The target is a four-helix bundle protein from a Gemmatimonadaceae bacterium, possibly one domain of a longer chain: MRYWGVHNFRKLTVWDRSRVFAQEVYVLTARVVRPEQRVVSAQLRRSALSIPANIAEGCGKASRAETVRYLEIACGSVAESEHHLQMAADLVILPSASCATLAEEASQLRKMLRALIARLPK

The starting design is a helical minibinder of 89 residues: DDELLADPLEMMDGMSIEGLAAIIDIAADLLESSGSRNDRQVRAILRMAYMRFRRKVRREIRNSPGNEEKQRELREALRRMEELVEELQ

Predicted complex (target, then binder):
Amino acid sequence: MRYWGVHNFRKLTVWDRSRVFAQEVYVLTARVVRPEQRVVSAQLRRSALSIPANIAEGCGKASRAETVRYLEIACGSVAESEHHLQMAADLVILPSASCATLAEEASQLRKMLRALIARLPK
Amino acid sequence: DDELLADPLEMMDGMSIEGLAAIIDIAADLLESSGSRNDRQVRAILRMAYMRFRRKVRREIRNSPGNEEKQRELREALRRMEELVEELQ
């Protein structure tokens, strides 16, 4: 039984945008071939994929507390992605313009997640 | 290296059917719509998420005796994911 009443996480705008964000991270990081750059690329891929995964997890929970917990984990993954994008730009692993565009999307995802948590029924 | 830090298997441990479905959808979209078709990591993610998804769905069906509506929905979801993964592998 689901607390939130969202039957299909795929219909959530924040999930759909987080899915696209993760896809864009995977496409951008596919150009990374040098071994010394792979650690940052892998960390970014993992944090990016975690965002939509944890949103989907939250949709399936039976309690408000667990739903919020997974949405907060998703927020943490957004913050991690912003950090890894900044590092990739600073180390000249990825184009700084591309990293800035994705970081702005991550910032919007965080705002959407916070708004969603604030609107959850008690 | 990949072995040490960015293991998608660790992320999938304990993940629900819903979480695994989300990962499958994302990996499938990457294999269909981008230059990531031959990305070995994306293919590994798809395969591993699907194997976990299948195992959890079959277990949930077994744990739901008498709930035919739930069993039907789970079998349909499993069939759809099987078709998706087979066409992409």

The site lies mostly on the target's helices. It offers hydrophobic surface at Phe9, Trp15, Tyr26, Val27, Leu49, Pro52, Ala53 and Ala56, along with the charges of Arg10, Arg19, Arg45, Arg46 and Glu57. The binder lays its second helix across this surface, flanked by contacts from its first and third helices and its loops. All structures and binding effects described here are computed rather than measured, and they may be mistaken. Each variant is made from the running best, initially the starting design, and compared with it.

With Leu5→Ser + Leu30→Tyr, predicted binding is weaker. Binder position 5, in the first helix, has no lasting contact with the target in either form. Leu30, in the second helix, rests against the target's Gln23 and Tyr26, whereas tyrosine leaves Gln23 and touches Tyr26 and Val27. Binder Glu18 also picks up the target's Gly60. The ring may fit less well than leucine, though the two edits are not separated.

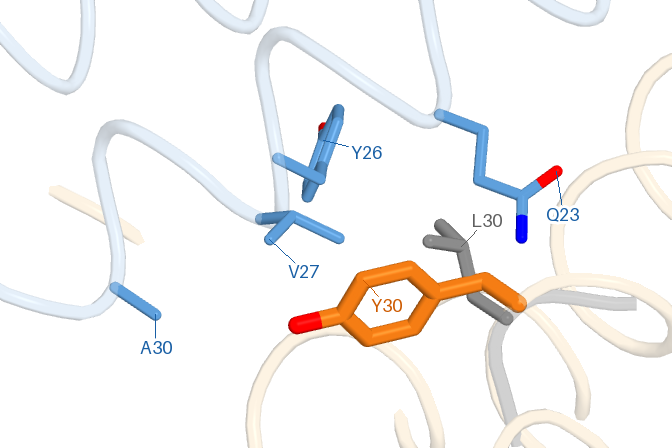
Leu30→Tyr beside target Gln23, Tyr26, Val27 and Ala30, with the old side chain in gray, the new one in orange and the target's residues in blue. In every panel, a dashed line is a polar contact in that particular model; a bond that most other predictions lack is treated as absent in the text.

Leu30→Lys on its own brings a large predicted loss. The variant cannot be placed on the target with confidence, so its contacts are unknown. Lysine replaces the branched hydrocarbon that lay against target Gln23 and Tyr26, and a charge is probably costly in such a sheltered spot.

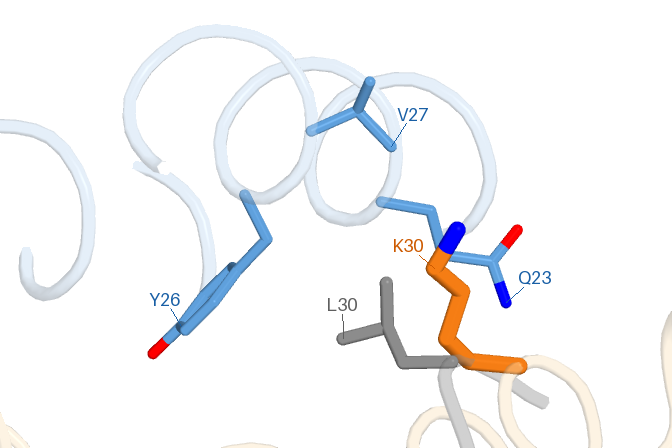
Leu30→Lys with the target's Gln23, Tyr26 and Val27.

Ala6→Asn + Gln41→Asp is predicted to be tolerated, with about the same binding as the running best. Binder position 6 stays clear of the target. In the third helix, Gln41 hydrogen-bonds to target Arg45, and aspartate forms a salt bridge with the same arginine. Both side chains offer it an oxygen, which may explain why the exchange matters little.

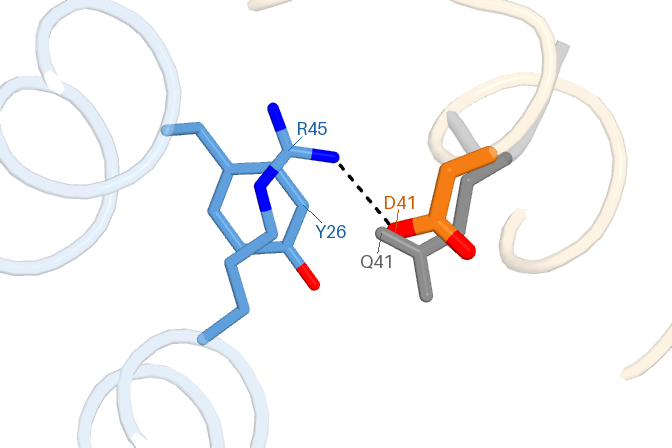
Gln41→Asp next to target Tyr26 and Arg45.

After Asp1→Glu + Leu5→Gly, computed binding is essentially unchanged. The binder's Asp1 only grazes target Arg38, and neither new residue holds a contact, although binder Glu18 again reaches target Gly60. These positions near the chain's beginning seem to contribute little. The starting design remains the running best.

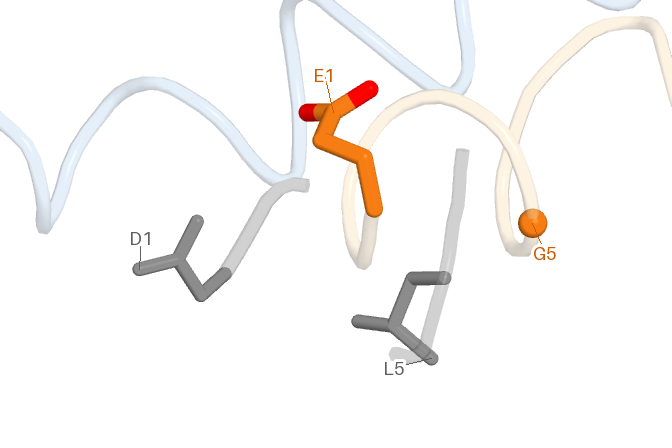
Leu5→Gly and Asp1→Glu, with the old binder laid onto the new pose and no target residue near enough to draw.

Glu18→Lys + Gln41→Ile is expected to be a much weaker binder. Glu18, early in the binder's second helix, forms a salt bridge with target Arg2 and leans on Phe9. Lysine touches Gly60 instead and brings a positive charge close to Arg2. Isoleucine at 41 cannot hydrogen-bond and only brushes target Arg45. Charge repulsion and the lost bond could both contribute.

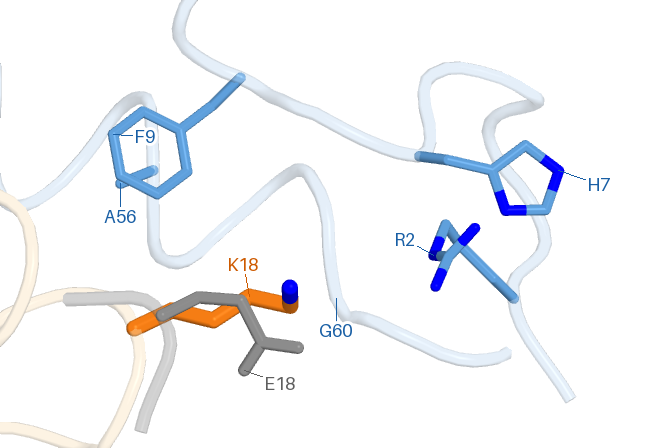
Glu18→Lys among target Arg2, His7, Phe9, Ala56 and Gly60.

Computed binding goes down sharply with Ile26→Leu. In the middle of the binder's second helix, Ile26 fits against the target's Arg19, Leu49 and Pro52. Leucine keeps Leu49 and meets the target's Ala22 but gives up the other two, while the binder's own Ala22 loses target Trp15. These isomers differ only in where they branch, so the site appears to select for shape as well as hydrophobicity.

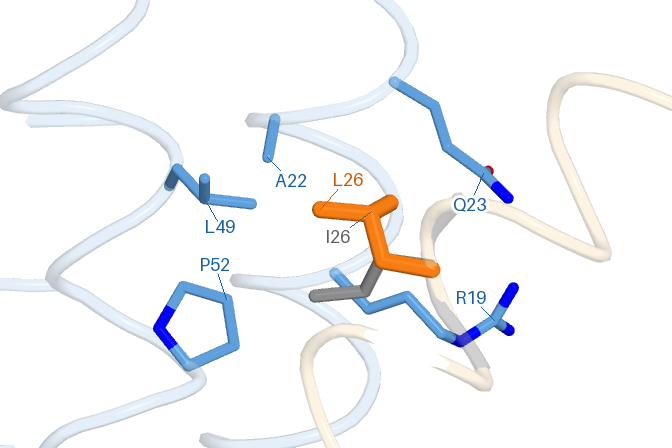
Ile26→Leu with target Arg19, Ala22, Gln23, Leu49 and Pro52.

Glu18→Pro is predicted to be advantageous. The salt bridge to target Arg2 disappears, proline settles against target Ala56, and the backbone of binder Gly19 gains a hydrogen bond to target Glu57. Proline suits the first turn of a helix, where its missing amide hydrogen costs little, and it may steady the backbone facing Glu57. The salt bridge is thus dispensable in the model, even if a like charge here may be harmful. This variant becomes the running best.

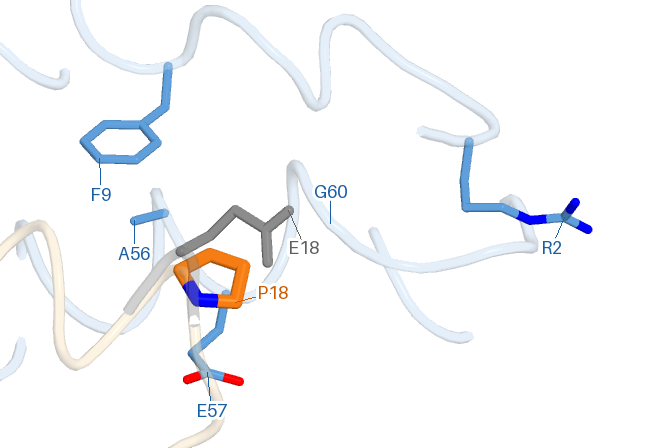
Glu18→Pro near target Arg2, Phe9, Ala56, Glu57 and Gly60.

For Met15→Arg + Gln41→Tyr, the result is a predicted loss. Met15, in the loop before the binder's second helix, lies on target Ala53. Arginine keeps that contact, hydrogen-bonds to Ser50 and Asn54, and pairs with Glu57. Tyrosine at 41 trades the hydrogen bond to target Arg45 for packing against it and Tyr26, and binder Asp39 gains a bond to Tyr26. However, binder Gly19 loses target Glu57, Met11 loses target Ser50, and Asp1 loses a salt bridge to target Arg38. The new polar contacts apparently fail to repay what is disturbed, and either edit could be responsible.

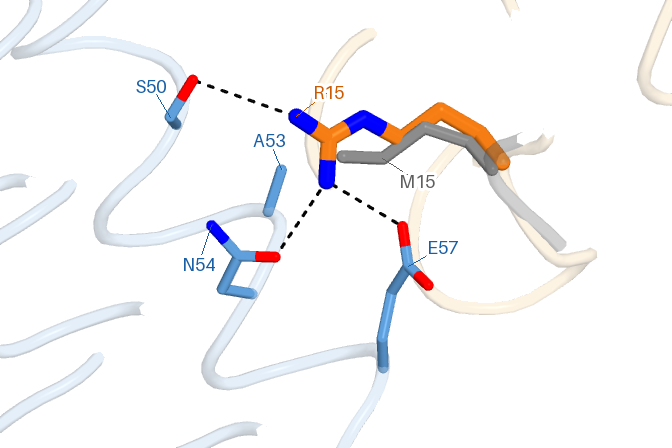
Met15→Arg with target Ser50, Ala53, Asn54 and Glu57.

Ala22→Phe is predicted to be severely damaging, and no reliable bound arrangement emerges. The methyl group of binder Ala22 sits against target Phe9 and Trp15. A phenyl ring probably has no room there and would hold the second helix off the surface.

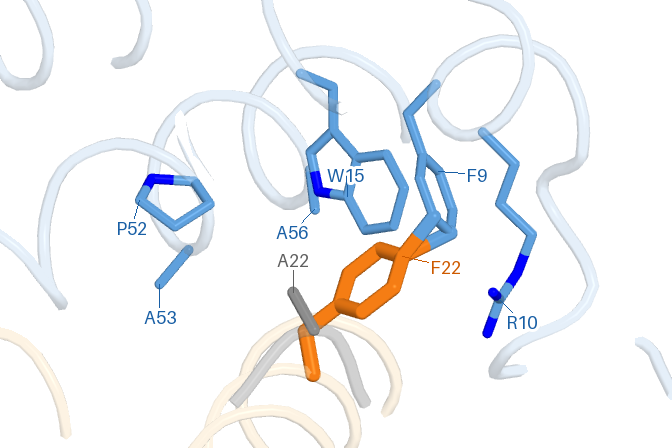
Ala22→Phe amid target Phe9, Arg10, Trp15, Pro52, Ala53 and Ala56.

Gln41→Met makes predicted binding weaker. Methionine barely reaches target Tyr26, the hydrogen bond to target Arg45 is gone, and binder Asp39 loses its salt bridge to that arginine too. This single edit supports the inference that position 41 needs a polar partner for Arg45, consistent with the variants carrying aspartate, isoleucine and tyrosine.

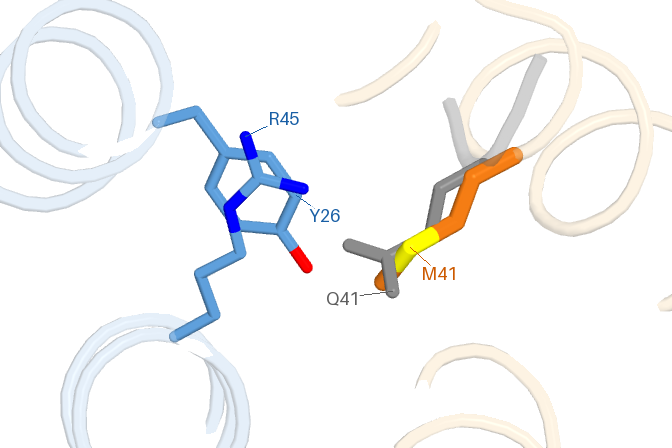
Gln41→Met beside target Tyr26 and Arg45.

Asp25→Ile leaves computed binding about level. Asp25, on the binder's second helix, forms a salt bridge with target Arg10, whereas isoleucine packs against Arg10 and Phe9. Binder Glu73 also comes to touch target Trp4. Arginine has a hydrocarbon stem as well as a charged tip, so packing may compensate for the lost ion pair. The running best keeps its aspartate.

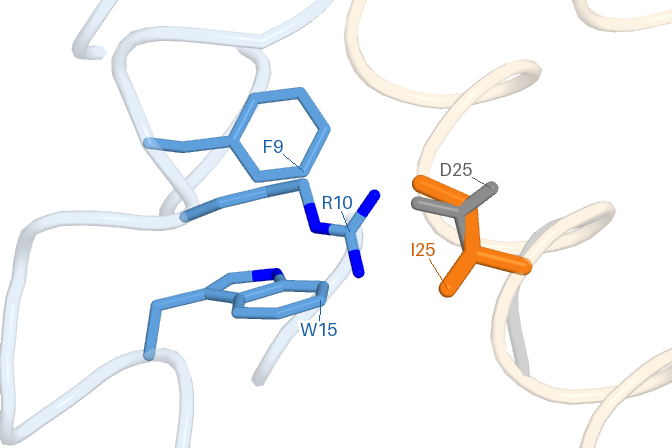
Asp25→Ile with target Phe9, Arg10 and Trp15.

Leu4→Glu + Ser36→Phe gives a predicted gain. Ser36, in the loop between the binder's second and third helices, scarcely meets target Val27, while phenylalanine covers Tyr26, Val27 and Ala30. Glutamate at 4 only skims target Arg38, against which leucine had packed. Binder Ala21 gains target Phe9, although binder Ile23, Asp39 and Ile45 lose their contacts with target Leu49, Arg45 and Tyr26, respectively. Burying the hydrophobic patch is a plausible source of the gain, but neither edit is tested alone. Both join Pro18 in the running best.

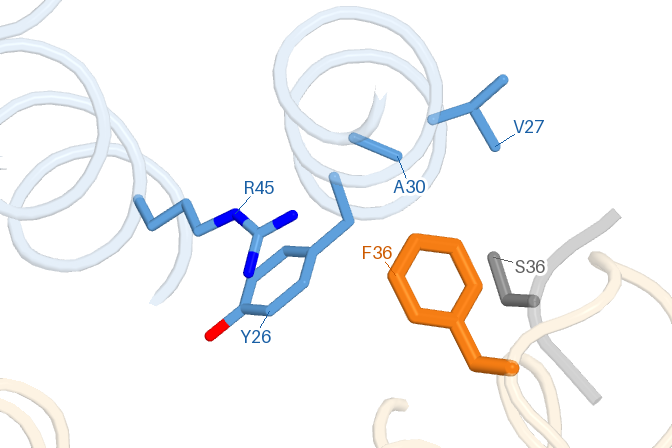
Ser36→Phe with target Tyr26, Val27, Ala30 and Arg45.

Computed binding goes down with Ser16→Val + Leu74→Lys. The binder's loop residue Ser16 hydrogen-bonds to target Glu57 through both backbone and hydroxyl, and valine retains only the backbone bond. Lysine at 74, in the fourth helix, gives up leucine's faint contact with target Val6, and binder Pro18 loses a contact with target Phe9. The missing hydroxyl is a likely cause, though the lysine may share the cost.

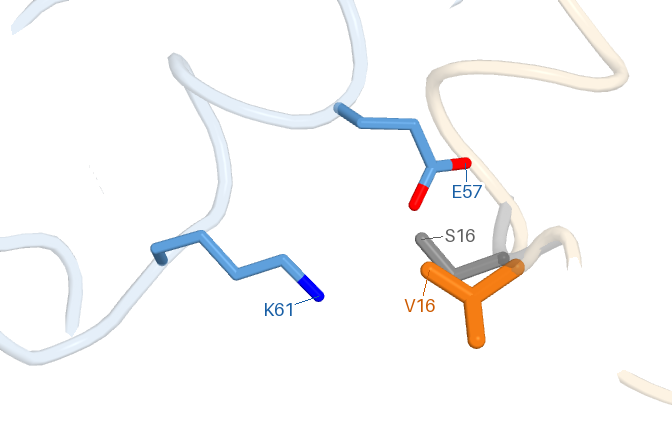
Ser16→Val near target Glu57 and Lys61.

With Leu20→Ala + Leu30→Phe, predicted binding is far weaker. Binder Leu20, in the second helix, hardly touches target Glu57, and alanine makes no steady contact. Phenylalanine at 30 meets the same target residues as leucine, Gln23 and Tyr26, so the direct contacts explain little. Elsewhere, binder Met15, Pro18 and Phe36 lose target Glu57, Ala56 and Tyr26, respectively. The ring may crowd Phe36, or Leu20 may help support the binder's own fold.

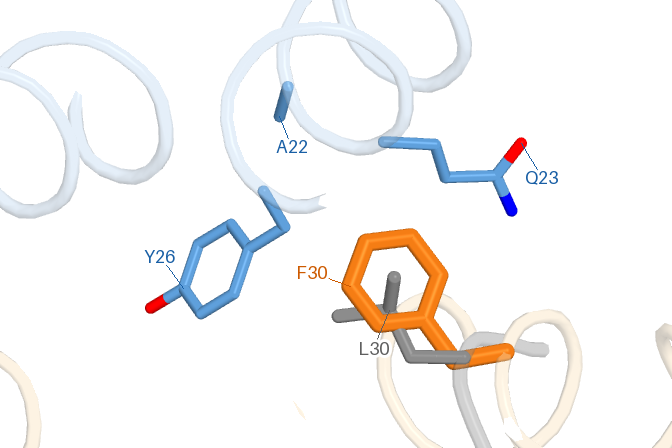
Leu30→Phe with the target's Ala22, Gln23 and Tyr26.

Met15→Arg + Leu20→His produces a large predicted loss, with no dependable placement on the target. The edits remove binder Met15, which lies against target Ala53 and Glu57, and Leu20, at the fringe of Glu57. Both variants with Arg15 fare worse, as do both that replace Leu20. This suggests a preference for hydrophobic side chains at these positions, without isolating either.

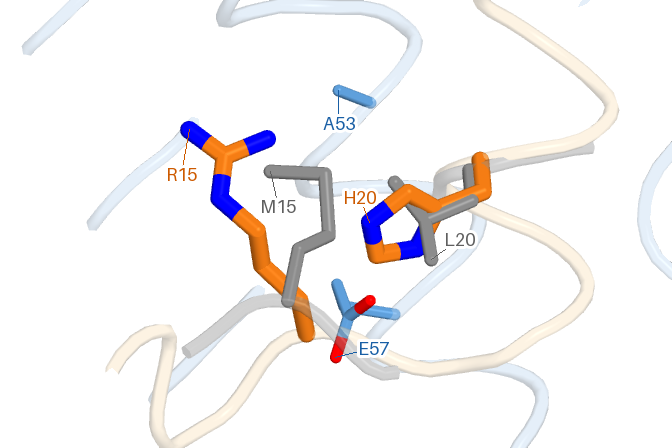
Met15→Arg and Leu20→His near target Ala53 and Glu57, with the variant laid onto the earlier design's pose.

Leu30→Phe + Val42→Thr is expected to be a weaker binder. Here the phenylalanine leaves target Gln23 for Tyr26 and Val27. Val42, in the binder's third helix, packs against target Tyr26, while the similarly sized but polar threonine only brushes Tyr26 and Arg45. Binder Ile23 regains target Leu49, but Phe36 again loses Tyr26. That loss accompanies both Phe30 variants and hints that the two rings compete for space.

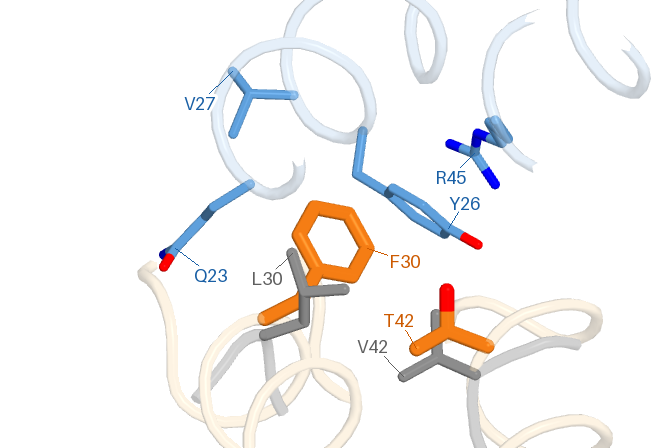
Leu30→Phe and Val42→Thr with target Gln23, Tyr26, Val27 and Arg45.

The best design overall carries Leu4→Glu + Glu18→Pro + Ser36→Phe. It has stronger predicted binding than the start and a confidently modelled interface. Its sequence is: DDEELADPLEMMDGMSIPGLAAIIDIAADLLESSGFRNDRQVRAILRMAYMRFRRKVRREIRNSPGNEEKQRELREALRRMEELVEELQ

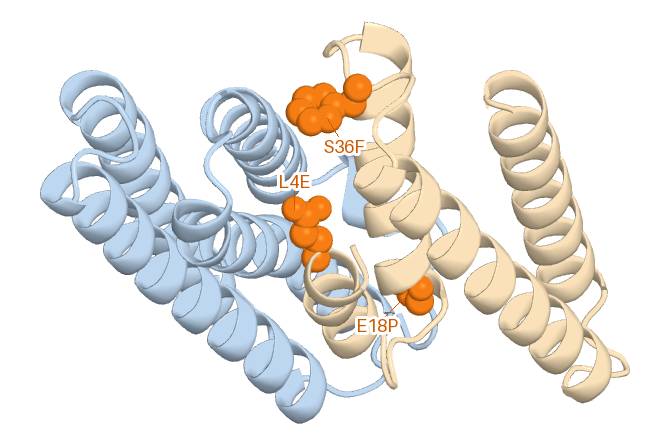
The whole final complex, with the target in pale blue, the binder in pale orange and the side chains that differ from the start as orange spheres.

For this target, the predictions favor a closely fitted second helix in the binder: a small alanine at 22 against target Phe9 and Trp15, isoleucine at 26 against Arg19, Leu49 and Pro52, and leucine at 30 against Gln23 and Tyr26. They also favor proline at 18 against target Ala56, and a polar oxygen at 41, from glutamine or aspartate, for target Arg45. Paired edits give more tentative support to the binder's Phe36 and Val42 around target Tyr26, Ser16 bonded to target Glu57, and hydrophobic Met15 and Leu20. Binder position 25 accepts either an acid or isoleucine beside target Arg10, and positions 1, 5 and 6 appear permissive. The changes to avoid, by these predictions, are bulk at 22, altered branching at 26, lysine and probably rings at 30, nonpolar side chains at 41, and possibly a positive charge at 18 near the target's Arg2.